User: The target is a cyclic nucleotide-binding domain-containing protein from Bradyrhizobium.

Target sequence: MFLFRRNGVGSSARLRSLRSLYRSFIEQNGPEARARRLLRDWLSPDQRAQFDDEGYFEVTGSHTGRRYRIHQGTMGNVLELDEERQPKTGWCFIPERPLAVGDVMLAQKIALETDEAAVLALAHRFSPRLPSLPRVVRRAY

Starting nanobody, numbered sequentially along the chain: QVQLQESGGGLVQAGGSLRLSCAVSGITFSTNIFYWYRQAPGKQRELVAIIFPSGLTPYADSAKGRFTISRDNTKNTVYLQMDNLKPEDTAVYYCNAVALFEQYWGQGTQVTVSS

The two are predicted to dock like this:
């Protein structure tokens, strides 16, 4: 075990070169880049095409068969659809730790497709607010 | 490159109104979700409103009925109309989007509501 002491002379040029290589590595292999590649690898060809065209992909819930749109995002990015494929309920999944966007979306996809009931129990519901029809129709008489 | 630039903040009396704008460049505006967050001094940043590409607009309970988020795809701009402002609405307001698998934030615009 023999530690080399740092000297200032040769290490400045070498350090600048190493910093440049490290920045390039991080840009190509950082957490965001790896997560994006992994998510795309797990998407079906149809899901990948949908995401490229629309900015979301659909998944089917393992328990209920309901459909969900997963938009690019980490919070408030999941919409449950009704039988006419219209947004019915929003779902906000809050990860316990900061995660890359692709990892969050992949976790949402996997959880909904394999263990829907358990993951919805941990999510926060929100209304994807459209104006309700007025109740005037029921009183018109 | 992606840029979000907020504007429209300022000082207003309670019961007044402000319209915030967020100019967006560097992403495909029409397919993205946009968010408004706010942060009061000493508090955590909180979600205020969301606008989906479809036009759906969920709101935090504190904003419901008073705030309206909207988008103009021809100007690549997101708006937050804030009506009936209260002193507790005093905060820095931030526009946010996730694009190209990364988070983007504007610089924030200060809103101060006096009693």
């Amino acid at each position: 075990m023999f530690l080399f002491r740092r000297n200032g002379v040769g290490s400045s040029a070498r350090l600048r070169s190493l910093r440049s290589l490290y920045r390039s590595f991080i840009e190509q292999n950082g957490p965001e880049a790896r997560a994006r590649r992994l998510l795309r690898d797990w998407l079906s060809p149809d899901q990948r095409a949908q995401f490229d065209d629309e900015g979301y992909f659909e998944v089917t819930g393992s328990h209920t068969g309901r459909r969900y749109r997963i938009h690019q995002g980490t919070m408030g990015n999941v919409l449950e659809l009704d039988e006419e494929r219209q947004p019915k309920t929003g779902w906000c999944f809050i990860p316990e730790r900061p995660l890359a966007v692709g990892d969050v979306m992949l976790a949402q996809k996997i959880a909904l497709e394999t263990d829907e009931a358990a993951v919805l129990a941990l999510a926060h519901r929100f209304s994807p607010r459209l104006p309700s029809l007025p109740r005037v129709v029921r009183r018109a008489y | 490159q992606v840029q979000l630039q907020e504007s429209g903040g300022g000082l207003v009396q309670a019961g007044g109104s402000l319209r915030l704008s967020c100019a967006v460049s560097g992403i495909t505006f029409s397919t993205n979700i946009f968010y408004w967050y706010r942060q009061a001094p000493g508090k955590q940043r909180e979600l205020v409103a969301i606008i989906f590409p479809s036009g759906l607009t969920p709101y935090a309970d504190s904003a419901k009925g008073r705030f309206t988020i909207s988008r103009d795809n021809t100007k690549n701009t997101v708006y937050l109309q804030m009506d009936n402002l209260k002193p507790e609405d005093t905060a820095v307001y931030y526009c946010n989007a996730v694009a190209l698998f990364e988070q983007y934030w504007g610089q924030g615009t200060q809103v101060t509501v006096s009693s």

All structures and binding effects discussed here are predictions, not measurements.

Does a binder with T57S and P58K gain or lose affinity relative to the start?

Model: It is predicted to lose a great deal. In the starting binder, Pro58 rests against the target's Phe126, and Thr57 grazes the target's Arg129. The mutant has no reliable bound structure. Lysine may be a poor partner for an aromatic ring near a positive charge, though its effect can't be separated from serine's. The start remains the current lead.

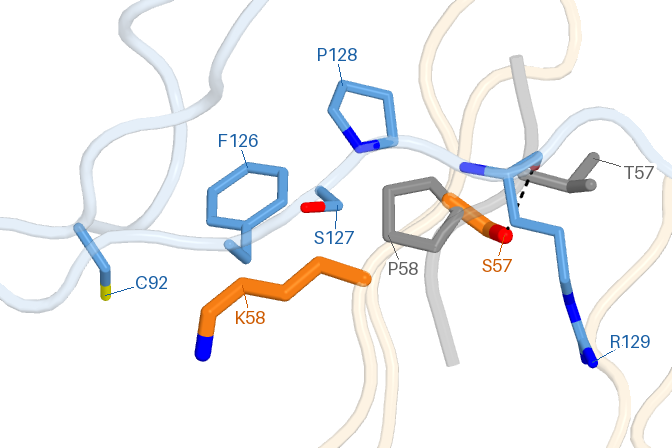
P58K and T57S near target Phe126 and Arg129, with old side chains gray, new ones orange and target residues blue. Each close-up shows one of several predicted models, with close polar atoms joined by dashes; the discussion ignores those that don't recur across predictions.

User: True or false: L56K with T57S would favor binding.

Model: False; the pair is predicted to strongly disfavor it. The binder's Leu56 lies against target Pro87 and Pro128, and no convincing pose emerges after the edits. A charge plausibly suits those nonpolar rings less than leucine does, but T57S could also contribute.

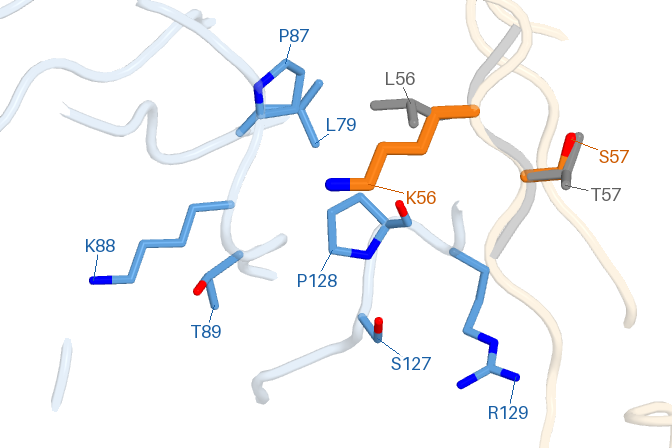
L56K and T57S, overlaid on the earlier pose, near target Pro87, Pro128 and Arg129.

User: What would you anticipate from I33S with V98H?

Model: A steep decline in predicted binding, with no dependable pose. The binder's Ile33 meets target His71 and Asn77, while its Val98 fits against target Gln72, Gly73 and Val101. Serine may leave a gap at the first site, and histidine may crowd the second.

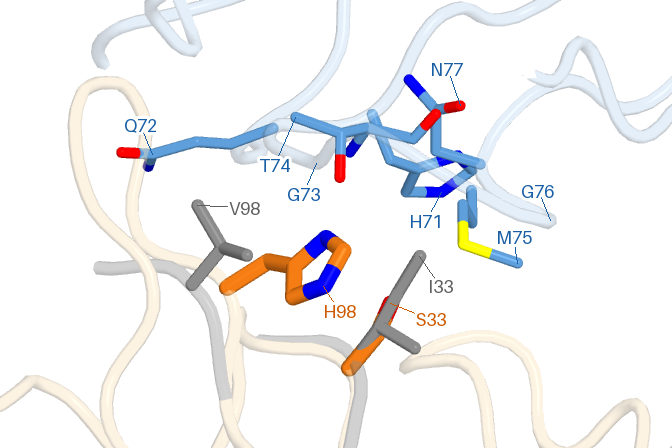
V98H and I33S, overlaid on the earlier pose, near target His71, Gln72, Gly73 and Asn77.

User: Would I33R, P53M and V98P help or hurt?

Model: They are expected to hurt badly. Binder Ile33 and Pro53 both touch target His71, and long, flexible replacements may not fit there. Proline at binder position 98 also removes a backbone NH and could distort the CDR3 loop. These are inferences, since the mutant can't be placed with confidence.

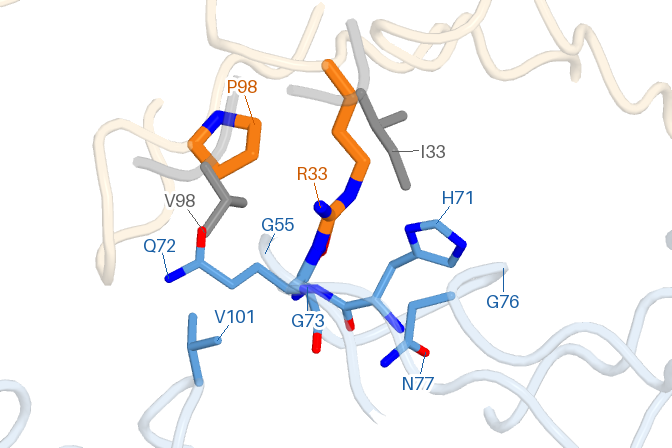
I33R and V98P near target His71, Gln72, Asn77 and Val101.

User: Comment on whether L56K, F101L and Q103R favor binding.

Model: They heavily disfavor modelled binding, leaving no clear pose. The binder's Phe101 nestles among target Arg36, Leu39, Phe51, Val101 and Gly102, and its Gln103 hydrogen-bonds to target Thr74. Leucine may underfill that pocket, arginine may miss the bond, and lysine again replaces the binder's nonpolar Leu56.

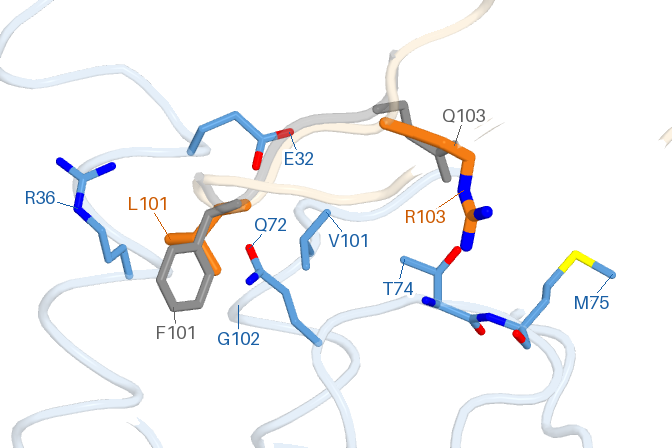
F101L and Q103R, overlaid on the earlier pose, near target Arg36, Thr74 and Val101.

User: Might a mutant with I33P, Y35G and P58N bind more poorly?

Model: Yes, poorer binding is expected, and its placement is uncertain. Glycine can't supply the hydrogen bond from binder Tyr35 to the backbone of target Met75. The other edits may disturb packing against target His71, Asn77 and Phe126.

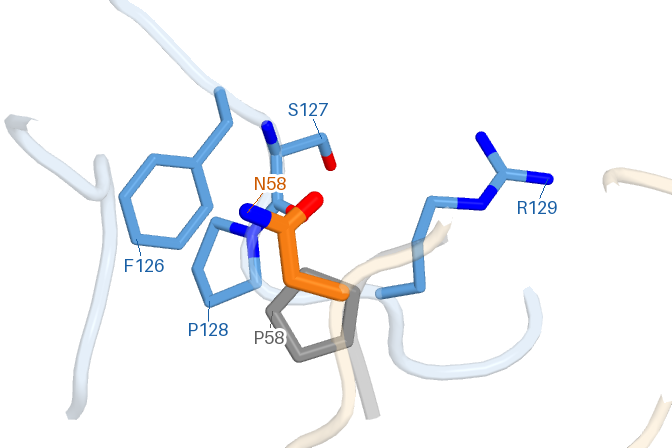
P58N, overlaid on the earlier pose, near target Phe126 and Pro128.

User: Does the F52W and F101R mutant gain or lose affinity?

Model: It loses much of its predicted affinity and finds no trustworthy pose. The binder's Phe52 sits against target His71, Leu79 and Phe126, where tryptophan may be too bulky. Replacing binder Phe101 with arginine would also bring a charge into a largely nonpolar pocket beside target Arg36.

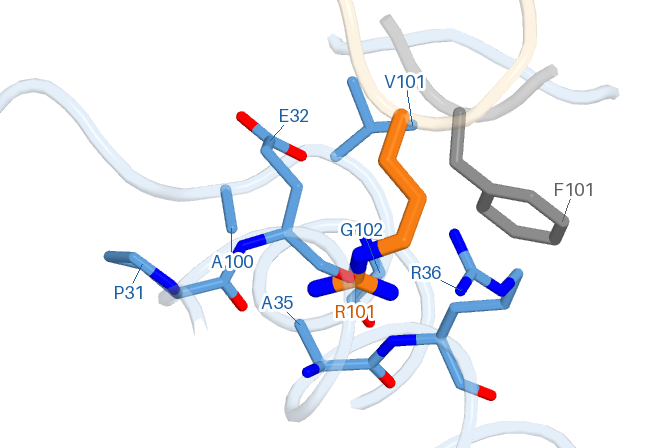
F101R, overlaid on the earlier pose, near target Glu32, Arg36 and Val101.

User: True or false: L56Y, P58Y and V98L would favor binding.

Model: False; computed binding is far weaker. All three enlarge binder side chains that already touch the target, at its Pro87 and Pro128, its Phe126, and around its Gly73, respectively. Crowding is plausible, but without a reliable pose I can't say where.

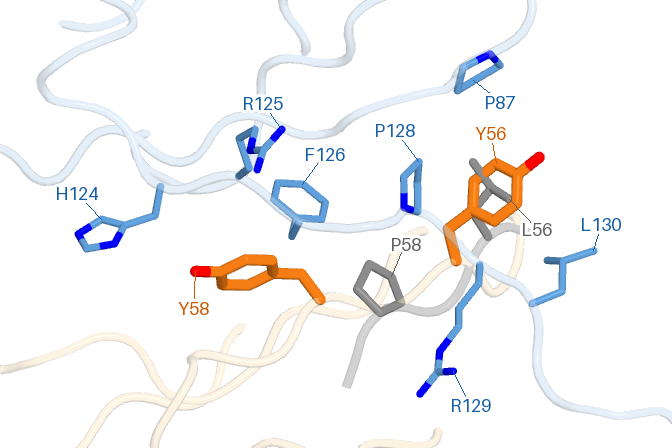
L56Y and P58Y near target Pro87, Phe126 and Pro128.

User: What outcome would you anticipate for P53A with Q103N?

Model: A large predicted decline, with no settled pose, so the start is still the current lead. Alanine offers target His71 less surface than proline does. Asparagine keeps glutamine's amide but is one carbon shorter, so it may not reach target Thr74.

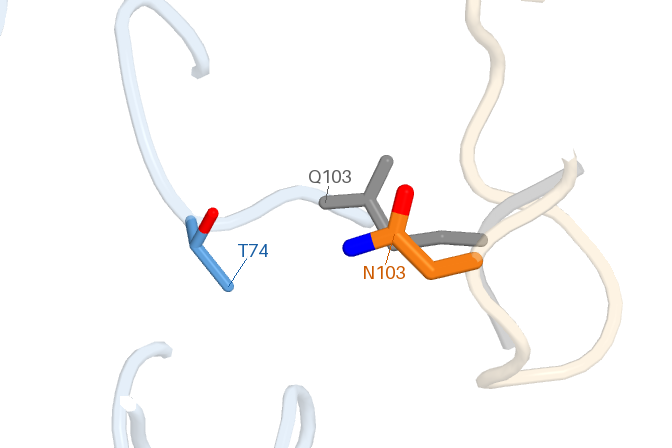
Q103N beside target Thr74.

User: Would L56W, T57W and E102R help or hurt?

Model: They are predicted to help greatly, and this mutant becomes the current lead. The pose shifts. Binder Trp56 contacts target Leu79, Pro87 and Thr89, where leucine met Pro87 and Pro128. Binder Trp57 leans on target Val137, whereas threonine only brushed Arg129. Broad indole rings may cover these nonpolar surfaces better. Binder Arg102, like the glutamate before it, hardly touches the target, yet the charge reversal could matter too.

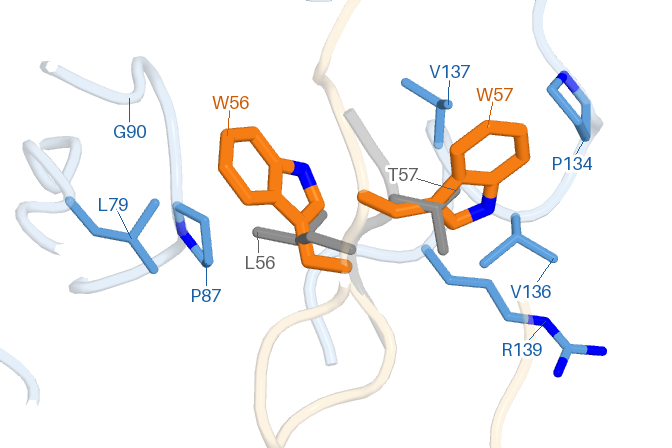
L56W and T57W near target Leu79, Pro87 and Val137.

User: Comment on whether adding V98H and F101E to that lead favors binding.

Model: It sharply disfavors predicted binding, and no credible pose remains. Glutamate replaces the ring of binder Phe101 with a charge that is probably costly to bury near target Leu39 and Phe51. Histidine may again be too large beside target Gly73.

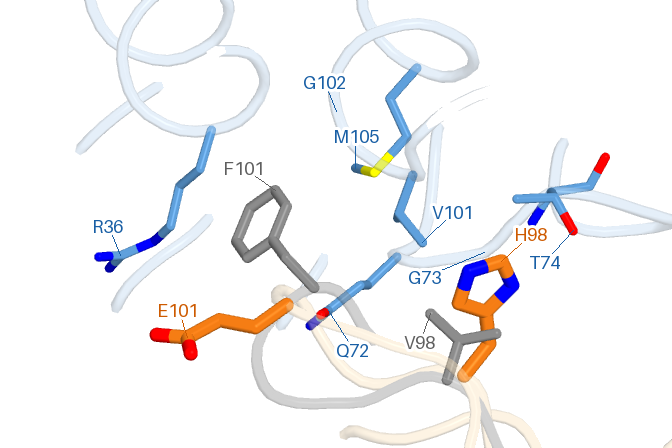
F101E and V98H, overlaid on the earlier pose, near target Arg36, Gly73 and Val101.

User: Might I33L with L100N bind more poorly?

Model: No; it is expected to bind better, and both edits join the current lead. Binder Leu33 touches target His71 and Asn77 just as isoleucine did. Binder Asn100 keeps the hydrogen bond to target Gln72, which uses the binder's backbone and so needs no particular side chain. These unchanged contacts don't explain the gain.

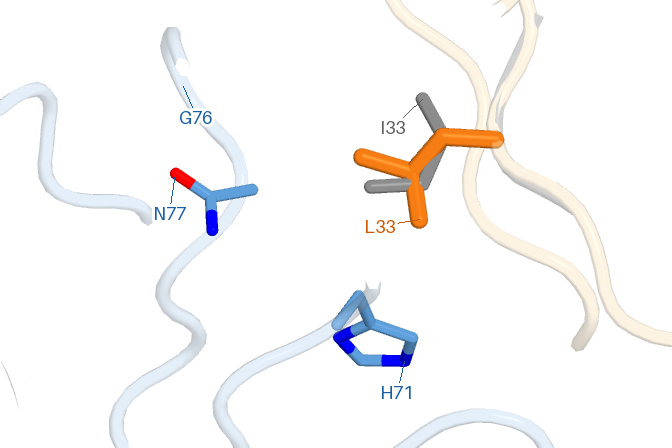
I33L near target His71, Gly76 and Asn77.

User: Do L33I, A99S and R102E raise or lower affinity?

Model: They lower predicted affinity greatly, so the current lead stands. Binder Ile33 keeps leucine's partners, and Ser99 skims target Gln72 as alanine did. Binder Glu102 loses arginine's faint touch on target Val101, while binder Phe101 adds contact with target Met105. Such small differences don't account for the drop. Two edits undo parts of earlier gains, hinting that the binder's Leu33 or Arg102 matters, but neither is isolated.

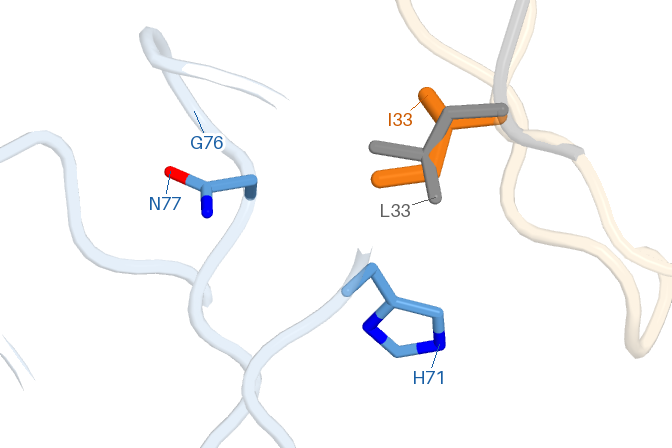
L33I near target His71, Gly76 and Asn77.

User: True or false: L33Y with F101L would favor binding.

Model: False; modelled binding is much poorer, with no well-defined pose. Tyrosine may be too big for the place binder Leu33 occupies against target His71 and Asn77. At binder position 101, leucine lacks the flat ring that spans the target's pocket.

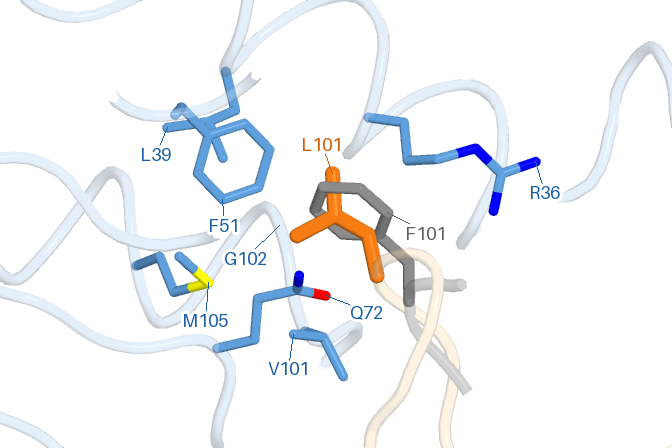
F101L among target Arg36, Leu39, Phe51 and Val101.

User: What would you anticipate from P53I with V98Y?

Model: A severe decline in expected binding, and the mutant can't be positioned reliably. Binder Pro53 touches target His71 and may help shape CDR2, a restraint isoleucine would remove. Tyrosine probably needs more room than binder Val98 has against target Gln72, Gly73 and Val101.

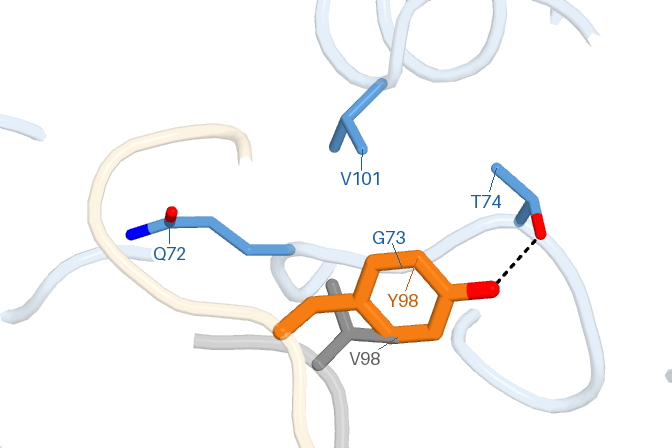
V98Y near target Gln72, Gly73 and Val101.

User: Would T31R and P58A help or hurt?

Model: They are predicted to help, making this the current lead. Binder Thr31 rested against target Glu54; Arg31 instead hydrogen-bonds to the backbone of target Asp52, in an acidic stretch that plausibly welcomes a positive charge. Binder Ala58 keeps proline's contact with target Phe126.

The pose also shifts. The binder's Phe52 regains contact with target Phe126, its Trp57 hydrogen-bonds to the backbone of target Leu130, and its Tyr59 hydrogen-bonds to target Arg129, while its Trp56 leaves target Leu79. Either edit could be responsible.

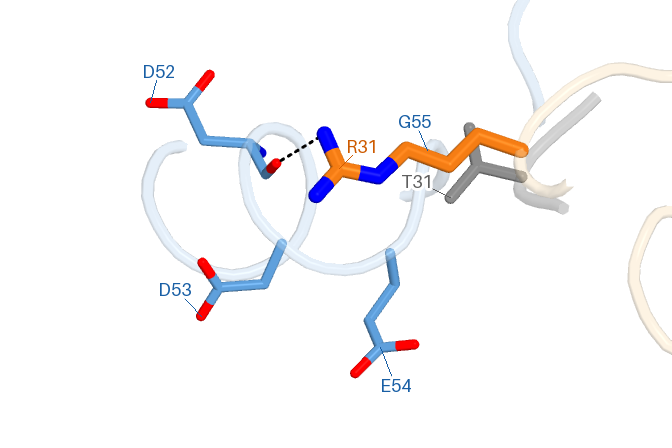
T31R near target Asp52, Asp53 and Glu54.

User: Which design is best overall, and what does this target want from a binder?

Model: The best carries T31R, I33L, L56W, T57W, P58A, L100N and E102R. It has a confidently modelled interface and is predicted to bind far better than the start.

Final sequence: QVQLQESGGGLVQAGGSLRLSCAVSGITFSRNLFYWYRQAPGKQRELVAIIFPSGWWAYADSAKGRFTISRDNTKNTVYLQMDNLKPEDTAVYYCNAVANFRQYWGQGTQVTVSS

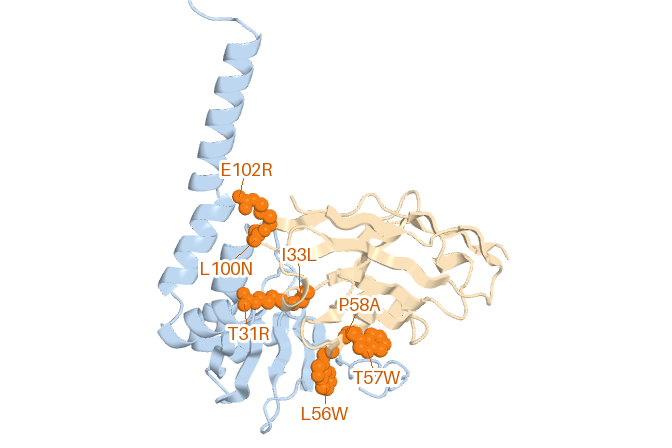
The whole final complex, with the target pale blue, the binder pale orange and side chains that differ from the start as orange spheres.

In the binder's CDR3, the predictions favor aromatic Phe101 in the pocket by target Leu39 and Phe51, compact Val98 beside target Gly73, and Gln103 reaching target Thr74. Binder positions 100 and 101 hold target Gln72 through their backbones.

Around target His71, they favor the binder's nonpolar Leu33, Phe52 and Pro53, with its Tyr35 bonding to the backbone of target Met75. Along target residues 126 to 131, they favor binder tryptophans at 56 and 57, a small nonpolar residue at 58 and hydrogen-bonding Tyr59. Binder arginines at 31 and 102 both accompany gains.

The predictions argue against replacing binder Phe101 or Val98, shortening Tyr35 or Gln103, placing lysine at 56 or 58, or straying from a leucine-like shape at 33. Because every mutant combines edits, these preferences for single positions remain inferences.